Biochemist: The target is NADH-quinone oxidoreductase subunit C from Bacteroidota.

Target sequence: MADPTKEESTAAQDTAAAQDPTAQQNAQVLSLLHSLFGEATFSDVHEPYGLLTVTTKREHIHNIVAGLQKDETLKFHFLTTMCGINYPDNLNQELGMIYHLHSLIHNIRLRIKIFFPVADPVVPTLTDLYATANWMEREAYDFYGIIFTGHPNLRRILNVEDMDYFPMRRQYPLEDGTREDKTDLFFGR

Starting nanobody, numbered sequentially along the chain: QVQLVESGGGMVQPGGSLRLSCAASGFSMRDYLMSWVRRAPGKGPEWVSYIIDPLNITDYADSVKGRFTISRDNAKNTLYLQMNSLKPEDTALYYCARLNFGSGAGGEIIWGQGTQVTVSS

Structural biologist: Every structure and binding change here is a computed prediction, not a measurement.

Biochemist: If G106R+I109E goes into the binder, what happens to binding?

Structural biologist: Predicted binding stays about the same. These replacements put two charged side chains into CDR3, but the binder has no reliable pose with or without them, so there are no contacts to interpret. The starting design remains the parent sequence.

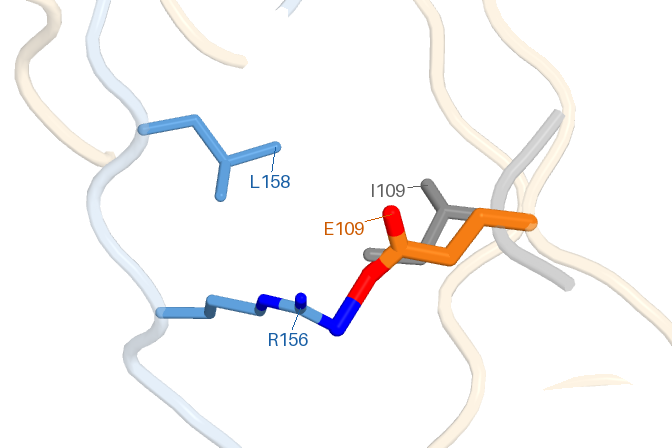
I109E near target R156 and L158, with the old binder laid onto the new pose, the old side chain gray, the new one orange and target residues blue. These views use one predicted model apiece and draw its polar contacts as dashes; a bond that most other predictions lack is treated as absent in the text.

Biochemist: Suppose N100G+F101S+G102R is introduced. What happens then?

Structural biologist: Binding is predicted to weaken. CDR3 loses an aromatic ring and gains a charge, but the pose is still too uncertain to show why that hurts. The parent sequence stays.

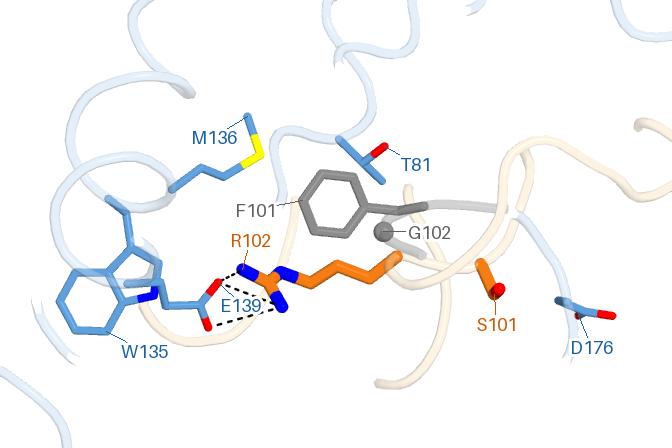
G102R+F101S near target T81, W135 and E139, with the old binder laid onto the new pose.

Biochemist: Is P54L+S103R+A105Y likely to strengthen binding?

Structural biologist: Yes, predicted binding improves, and this becomes the parent sequence. A defined pose emerges, in which binder R103 forms a salt bridge with target E139 and lies against F143, both helical residues. Arginine suits that spot, offering a positive tip to the acid and a long stem to the ring. Binder Y105 rests on target H100, in a strand. L54 in CDR2 makes no consistent contact, so the CDR3 pair probably matters more.

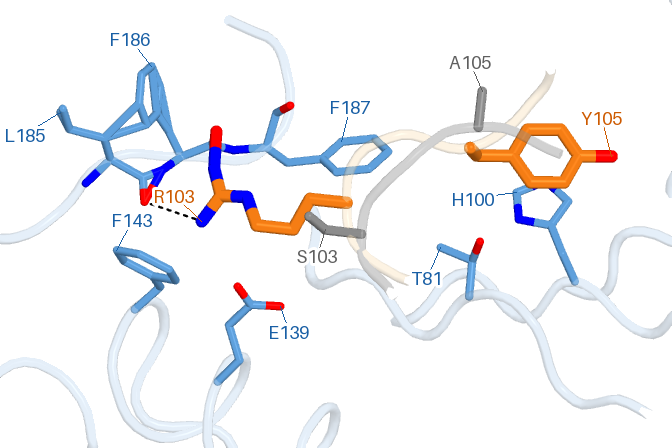
S103R+A105Y with target H100, E139 and F143.

Biochemist: Is G106S+I109V an upgrade over the parent sequence?

Structural biologist: Yes, it's a large predicted upgrade, and both replacements carry forward. The backbone hydrogen bond to target R109 passes from binder G107 to S106. The smaller binder V109 keeps target L104 but gives up H102, while binder Y105 gains packing against H102 and T80. Trimming the isoleucine may make room for the tyrosine, and serine may steady a flexible glycine site, but their shares can't be separated.

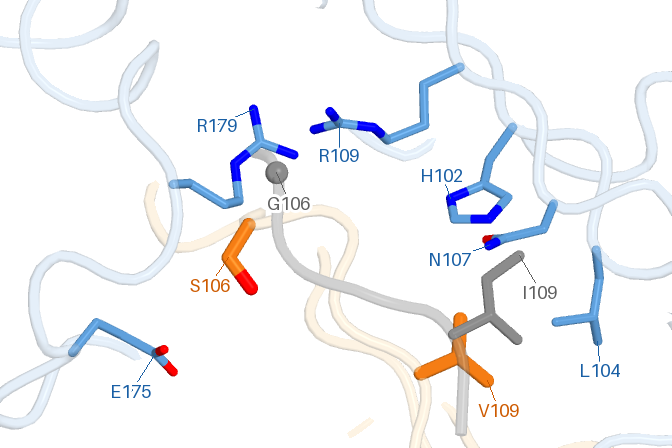
I109V+G106S with target H102, L104 and R109.

Biochemist: With L55Y+N100V+Y105F, what happens to binding?

Structural biologist: Predicted binding drops sharply. In the parent sequence, Y105 touches target T80, H100, H102 and R109, and hydrogen-bonds to H102. Phenylalanine lacks the hydroxyl and keeps only H100, and binder S106 loses its backbone bond too. Binder V100 only grazes target T80. There are gains, including a hydrogen bond from binder Y55 to target E139 and new packing on target T132, but they apparently can't offset the losses.

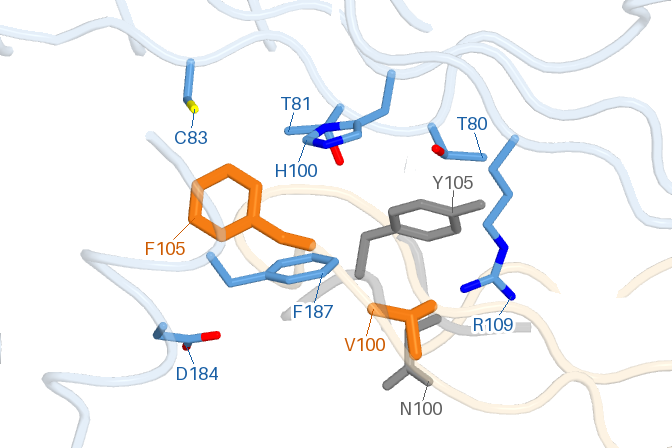
Y105F+N100V with target T80, H100 and R109.

Biochemist: Suppose the binder carries I52T+R103S+S106T. How does it fare?

Structural biologist: Binding is expected to weaken greatly, and no reliable pose remains. In the parent sequence, R103 pairs with target E139, leans on F143 and Y172, and makes a backbone hydrogen bond to Y172. Serine has neither the charge nor the reach, which makes it a suspect. However, binder S106 also bonds to target R109, and I52 brushes target T132, so the other replacements may contribute.

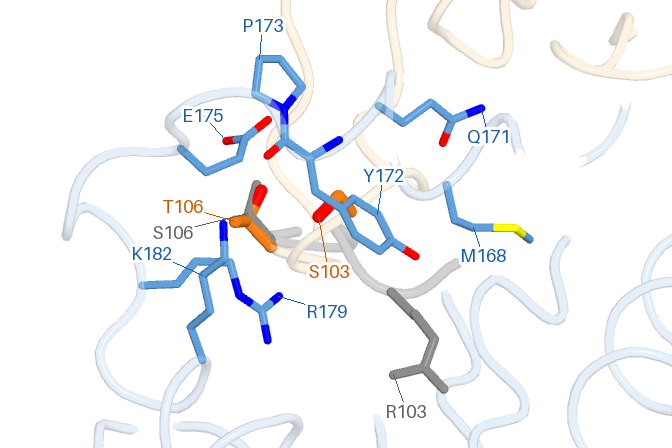
R103S+S106T near target Y172, P173 and E175, with the variant laid onto the earlier design's pose.

Biochemist: Is L54I+R103S+S106P likely to strengthen binding?

Structural biologist: No, modelled binding is much weaker, and the pose moves. Binder S103 only skims target T81, C83 and E139, with no salt bridge. Binder P106 touches target R109, but the backbone bond reverts to G107, and Y105 loses its hydrogen bond and its packing on target T80 and H100. Proline's rigid backbone may distort the loop. In CDR2, binder position 54 trades target P167 for Y165.

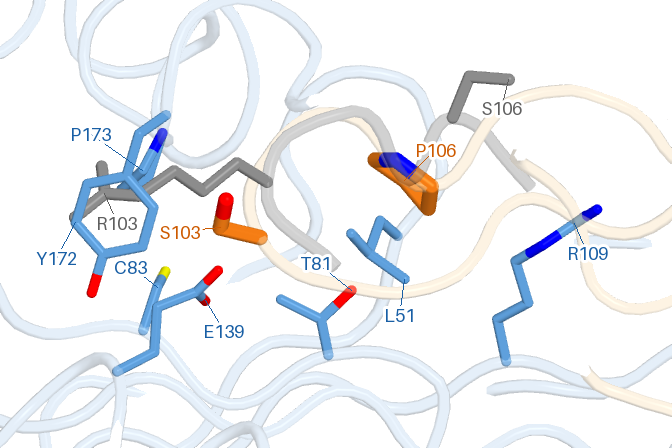
R103S+S106P with target T81, C83, R109 and E139.

Biochemist: Is R30K+S106M an upgrade for binding?

Structural biologist: No, it's a steep predicted downgrade. Binder position 30 has no lasting contact either way, which points toward M106. That long side chain makes only glancing contact with target L51 and R109, and the backbone bond again moves to binder G107. Binder Y105 lets go of target T80 and H102, suggesting that bulk at 106 unsettles its neighbour.

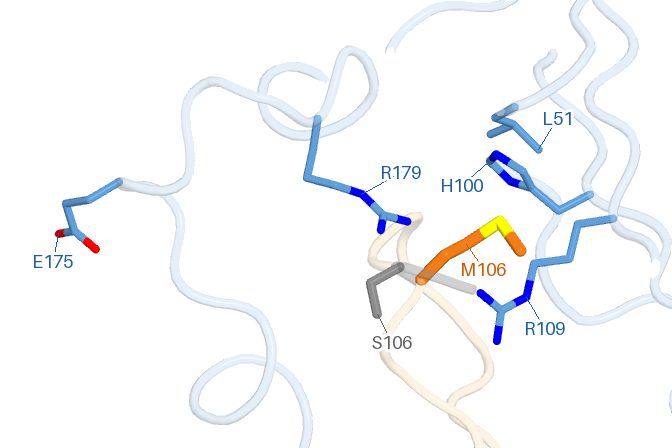
S106M with target L51, H100 and R109.

Biochemist: If D53E+I57V+T58I goes in, what happens to binding?

Structural biologist: Predicted binding increases, making this the new parent sequence. All three sit in CDR2. Binder V57 covers target A131 and T132 just as isoleucine does, while positions 53 and 58 still have no steady partner. Binder L55 adds target T132 to its contact with W135. Perhaps the smaller valine lets the loop settle against this helical patch, though no replacement can take sole credit.

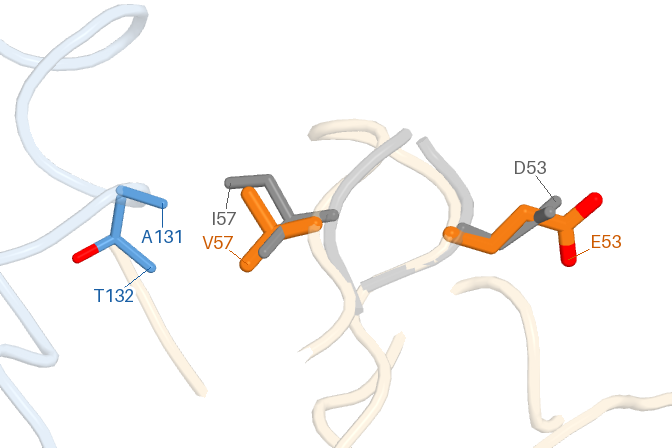
I57V+D53E with target A131 and T132.

Biochemist: Suppose S35M+S106N is introduced. What does binding do?

Structural biologist: It's predicted to weaken a lot. Binder M35 actually packs more fully against target F78 and L104 than serine does, and N106 keeps the backbone bond to target R109. But binder L99 loses target F78, and L55 loses target T132. Methionine may crowd an occupied hydrophobic patch, although the contacts don't fully explain so large a drop.

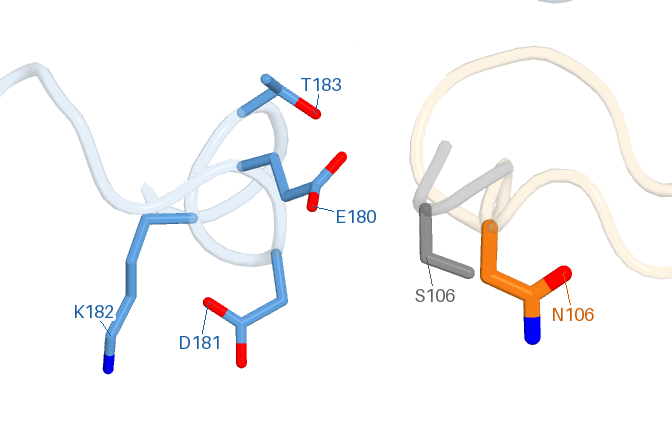
S106N with target E180, D181, K182 and T183.

Biochemist: Is Y50R+Y105F likely to strengthen binding?

Structural biologist: No, predicted binding is far weaker, and the pose becomes uncertain. Binder Y50 lies against target F78 in the parent sequence, so arginine brings a charge to a hydrophobic contact. Meanwhile, Y105F removes the hydroxyl that presumably bonds to target H102. Either could be costly.

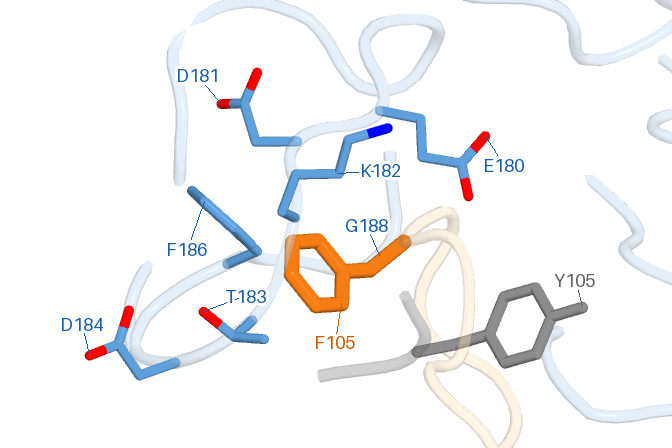
Y105F near target D184, F186 and G188, with the variant laid onto the earlier design's pose.

Biochemist: Is R103S+Y105P+V109P an upgrade over the parent sequence?

Structural biologist: No, it's a major predicted downgrade, with a shifted pose. Binder S103 loses the salt bridge, and P105 touches target L51 and H100 in place of tyrosine's broad network. Binder G102 also loses its backbone bond to target T81, and L99 leaves target L104. Binder P109 keeps L104 and adds target N107, and E108 gains a salt bridge to target R109, but these don't appear to compensate.

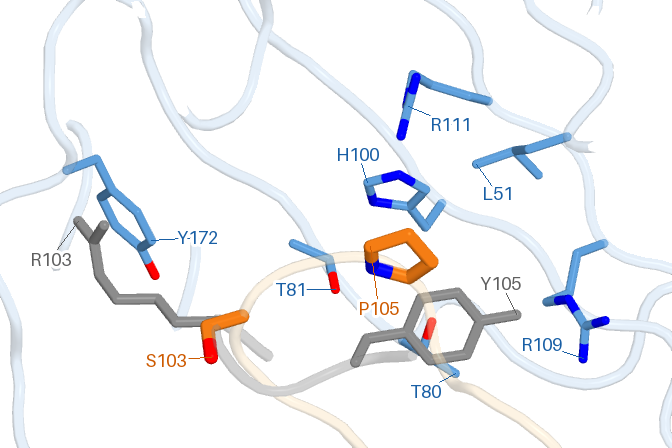
Y105P+R103S with target L51, T81 and H100.

Biochemist: With L33F+G102I+Y105L, what happens to binding?

Structural biologist: Computed binding falls steeply. Binder G102 makes backbone hydrogen bonds to target T80 and T81, and isoleucine loses both, perhaps because approaching that strand leaves little room for a side chain. Binder L105 retains only target H100, and S106 loses its bond to target R109. The larger F33 in CDR1 reaches beyond target F78 to T80 and T132 without rescuing the variant.

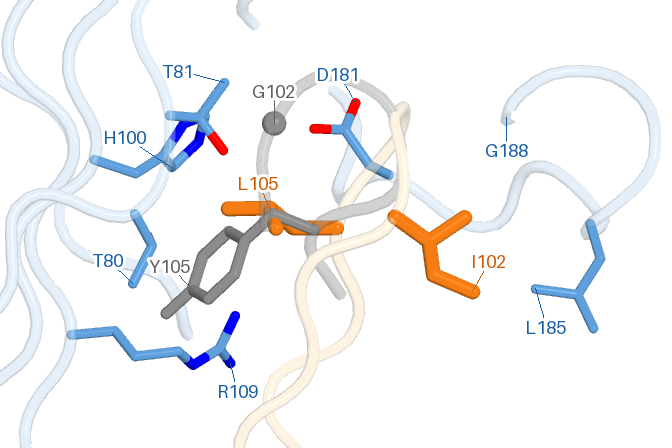
Y105L+G102I with target T80, T81, H100 and R109.

Biochemist: Suppose just R103S+S106P is introduced. What happens?

Structural biologist: Binding is expected to weaken substantially. The pose shifts, and binder S103 merely brushes target T81 instead of pairing with E139. Binder P106 now lies against target H100 and R109, while Y105 loses T80 and H100. Keeping the tyrosine seems insufficient when the surrounding loop no longer positions it.

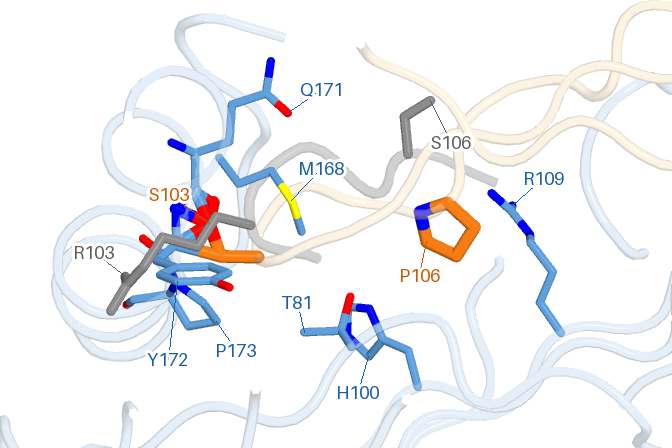
R103S+S106P with target T81, H100 and R109.

Biochemist: Is V57Q+N100T likely to strengthen binding?

Structural biologist: No, it's predicted to weaken it greatly. Binder Q57 keeps target A131 but loses T132, while position 100 only grazes target T80 either way. Flexible, polar glutamine may fit that helical surface less well than compact valine, but this small contact change hardly explains the size of the loss.

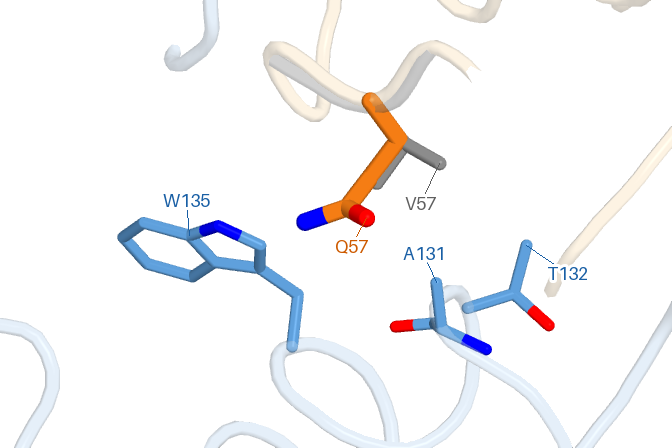
V57Q near target A131, T132 and W135, with the old binder laid onto the new pose.

Biochemist: Is L55Y+R103S+Y105A an upgrade for binding?

Structural biologist: No, it's a predicted downgrade. Binder S103 exchanges the salt bridge for contact with target C83. Binder A105 loses the ring's packing, though it takes over the backbone bond to target R109 from S106. Binder Y55 adds target M136 to T132 and W135. Those gains might be why the decline is milder than in the other R103S variants.

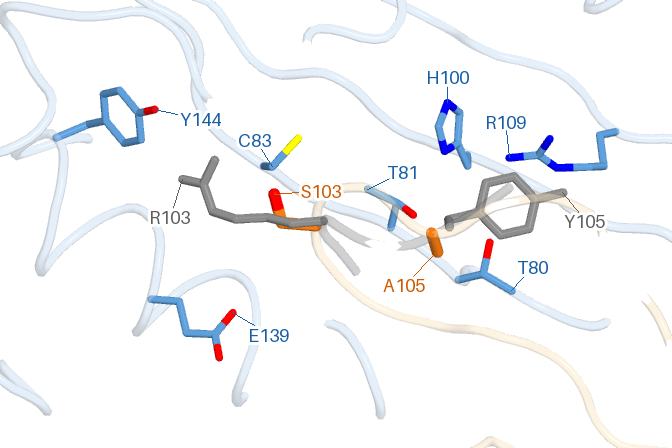
R103S+Y105A with target C83, H100, R109 and E139.

Biochemist: If L33I+F101T+Y105L goes in, what happens to binding?

Structural biologist: Predicted binding decreases markedly, leaving no dependable pose. In the parent sequence, L33 rests on target F78, and F101 just reaches target T80. Leucine at 105 can't reproduce tyrosine's flat ring or side-chain hydrogen bond, so it is a plausible cause, though the other replacements may share the blame.

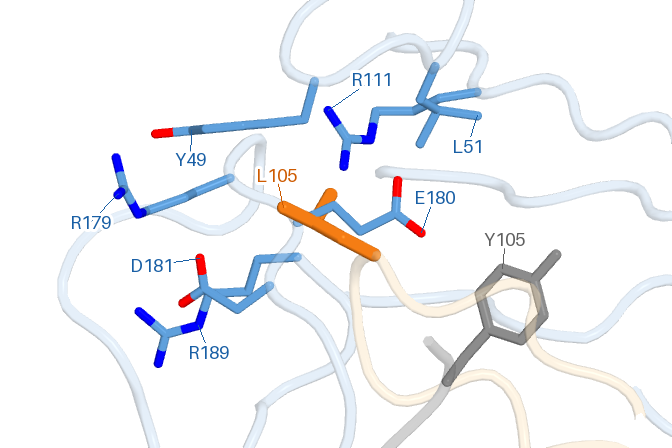
Y105L near target Y49, L51 and R111, with the variant laid onto the earlier design's pose.

Biochemist: Which design comes out best overall?

Structural biologist: The one combining P54L+S103R+A105Y, G106S+I109V and D53E+I57V+T58I. Its modelled interface is confident, and its predicted binding is far better than the starting design's.

Its sequence is: QVQLVESGGGMVQPGGSLRLSCAASGFSMRDYLMSWVRRAPGKGPEWVSYIIELLNVIDYADSVKGRFTISRDNAKNTLYLQMNSLKPEDTALYYCARLNFGRGYSGEVIWGQGTQVTVSS

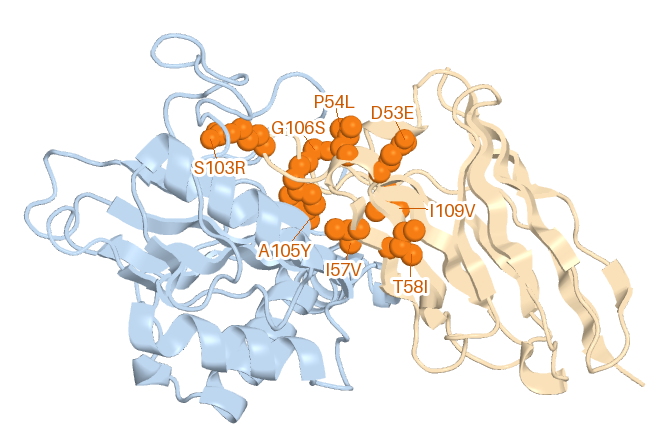
The whole final complex, with the target pale blue, the binder pale orange and side chains that differ from the start as orange spheres.

Biochemist: So what does this target want from a binder?

Structural biologist: The predictions favor a CDR3 that combines backbone bonds, charge and aromatic packing. Binder G102 bonds to the target strand at T80 and T81, and R103 supplies a long, positive side chain for target E139. Binder Y105 lies among target T80, H100, H102 and R109 and hydrogen-bonds to H102, while the small S106 offers its backbone to target R109.

Around that loop, they favor hydrophobic contacts. Binder L33, W47, Y50 and L99 gather on target F78, while binder V37, L99, V109 and W111 cover target L104, and binder P45 meets target I105, so the framework takes part too. In CDR2, the aliphatic L55 and V57 suit the target's helical patch of A131, T132 and W135.

They disfavor serine at binder position 103, giving up tyrosine at 105, and proline or larger side chains at 106. Bulk at 35 or 102, arginine at 50 and glutamine at 57 also look risky. Each of these is an inference from replacements made in groups, but extra contacts elsewhere repeatedly fail to make up for a disturbed CDR3 in predicted binding.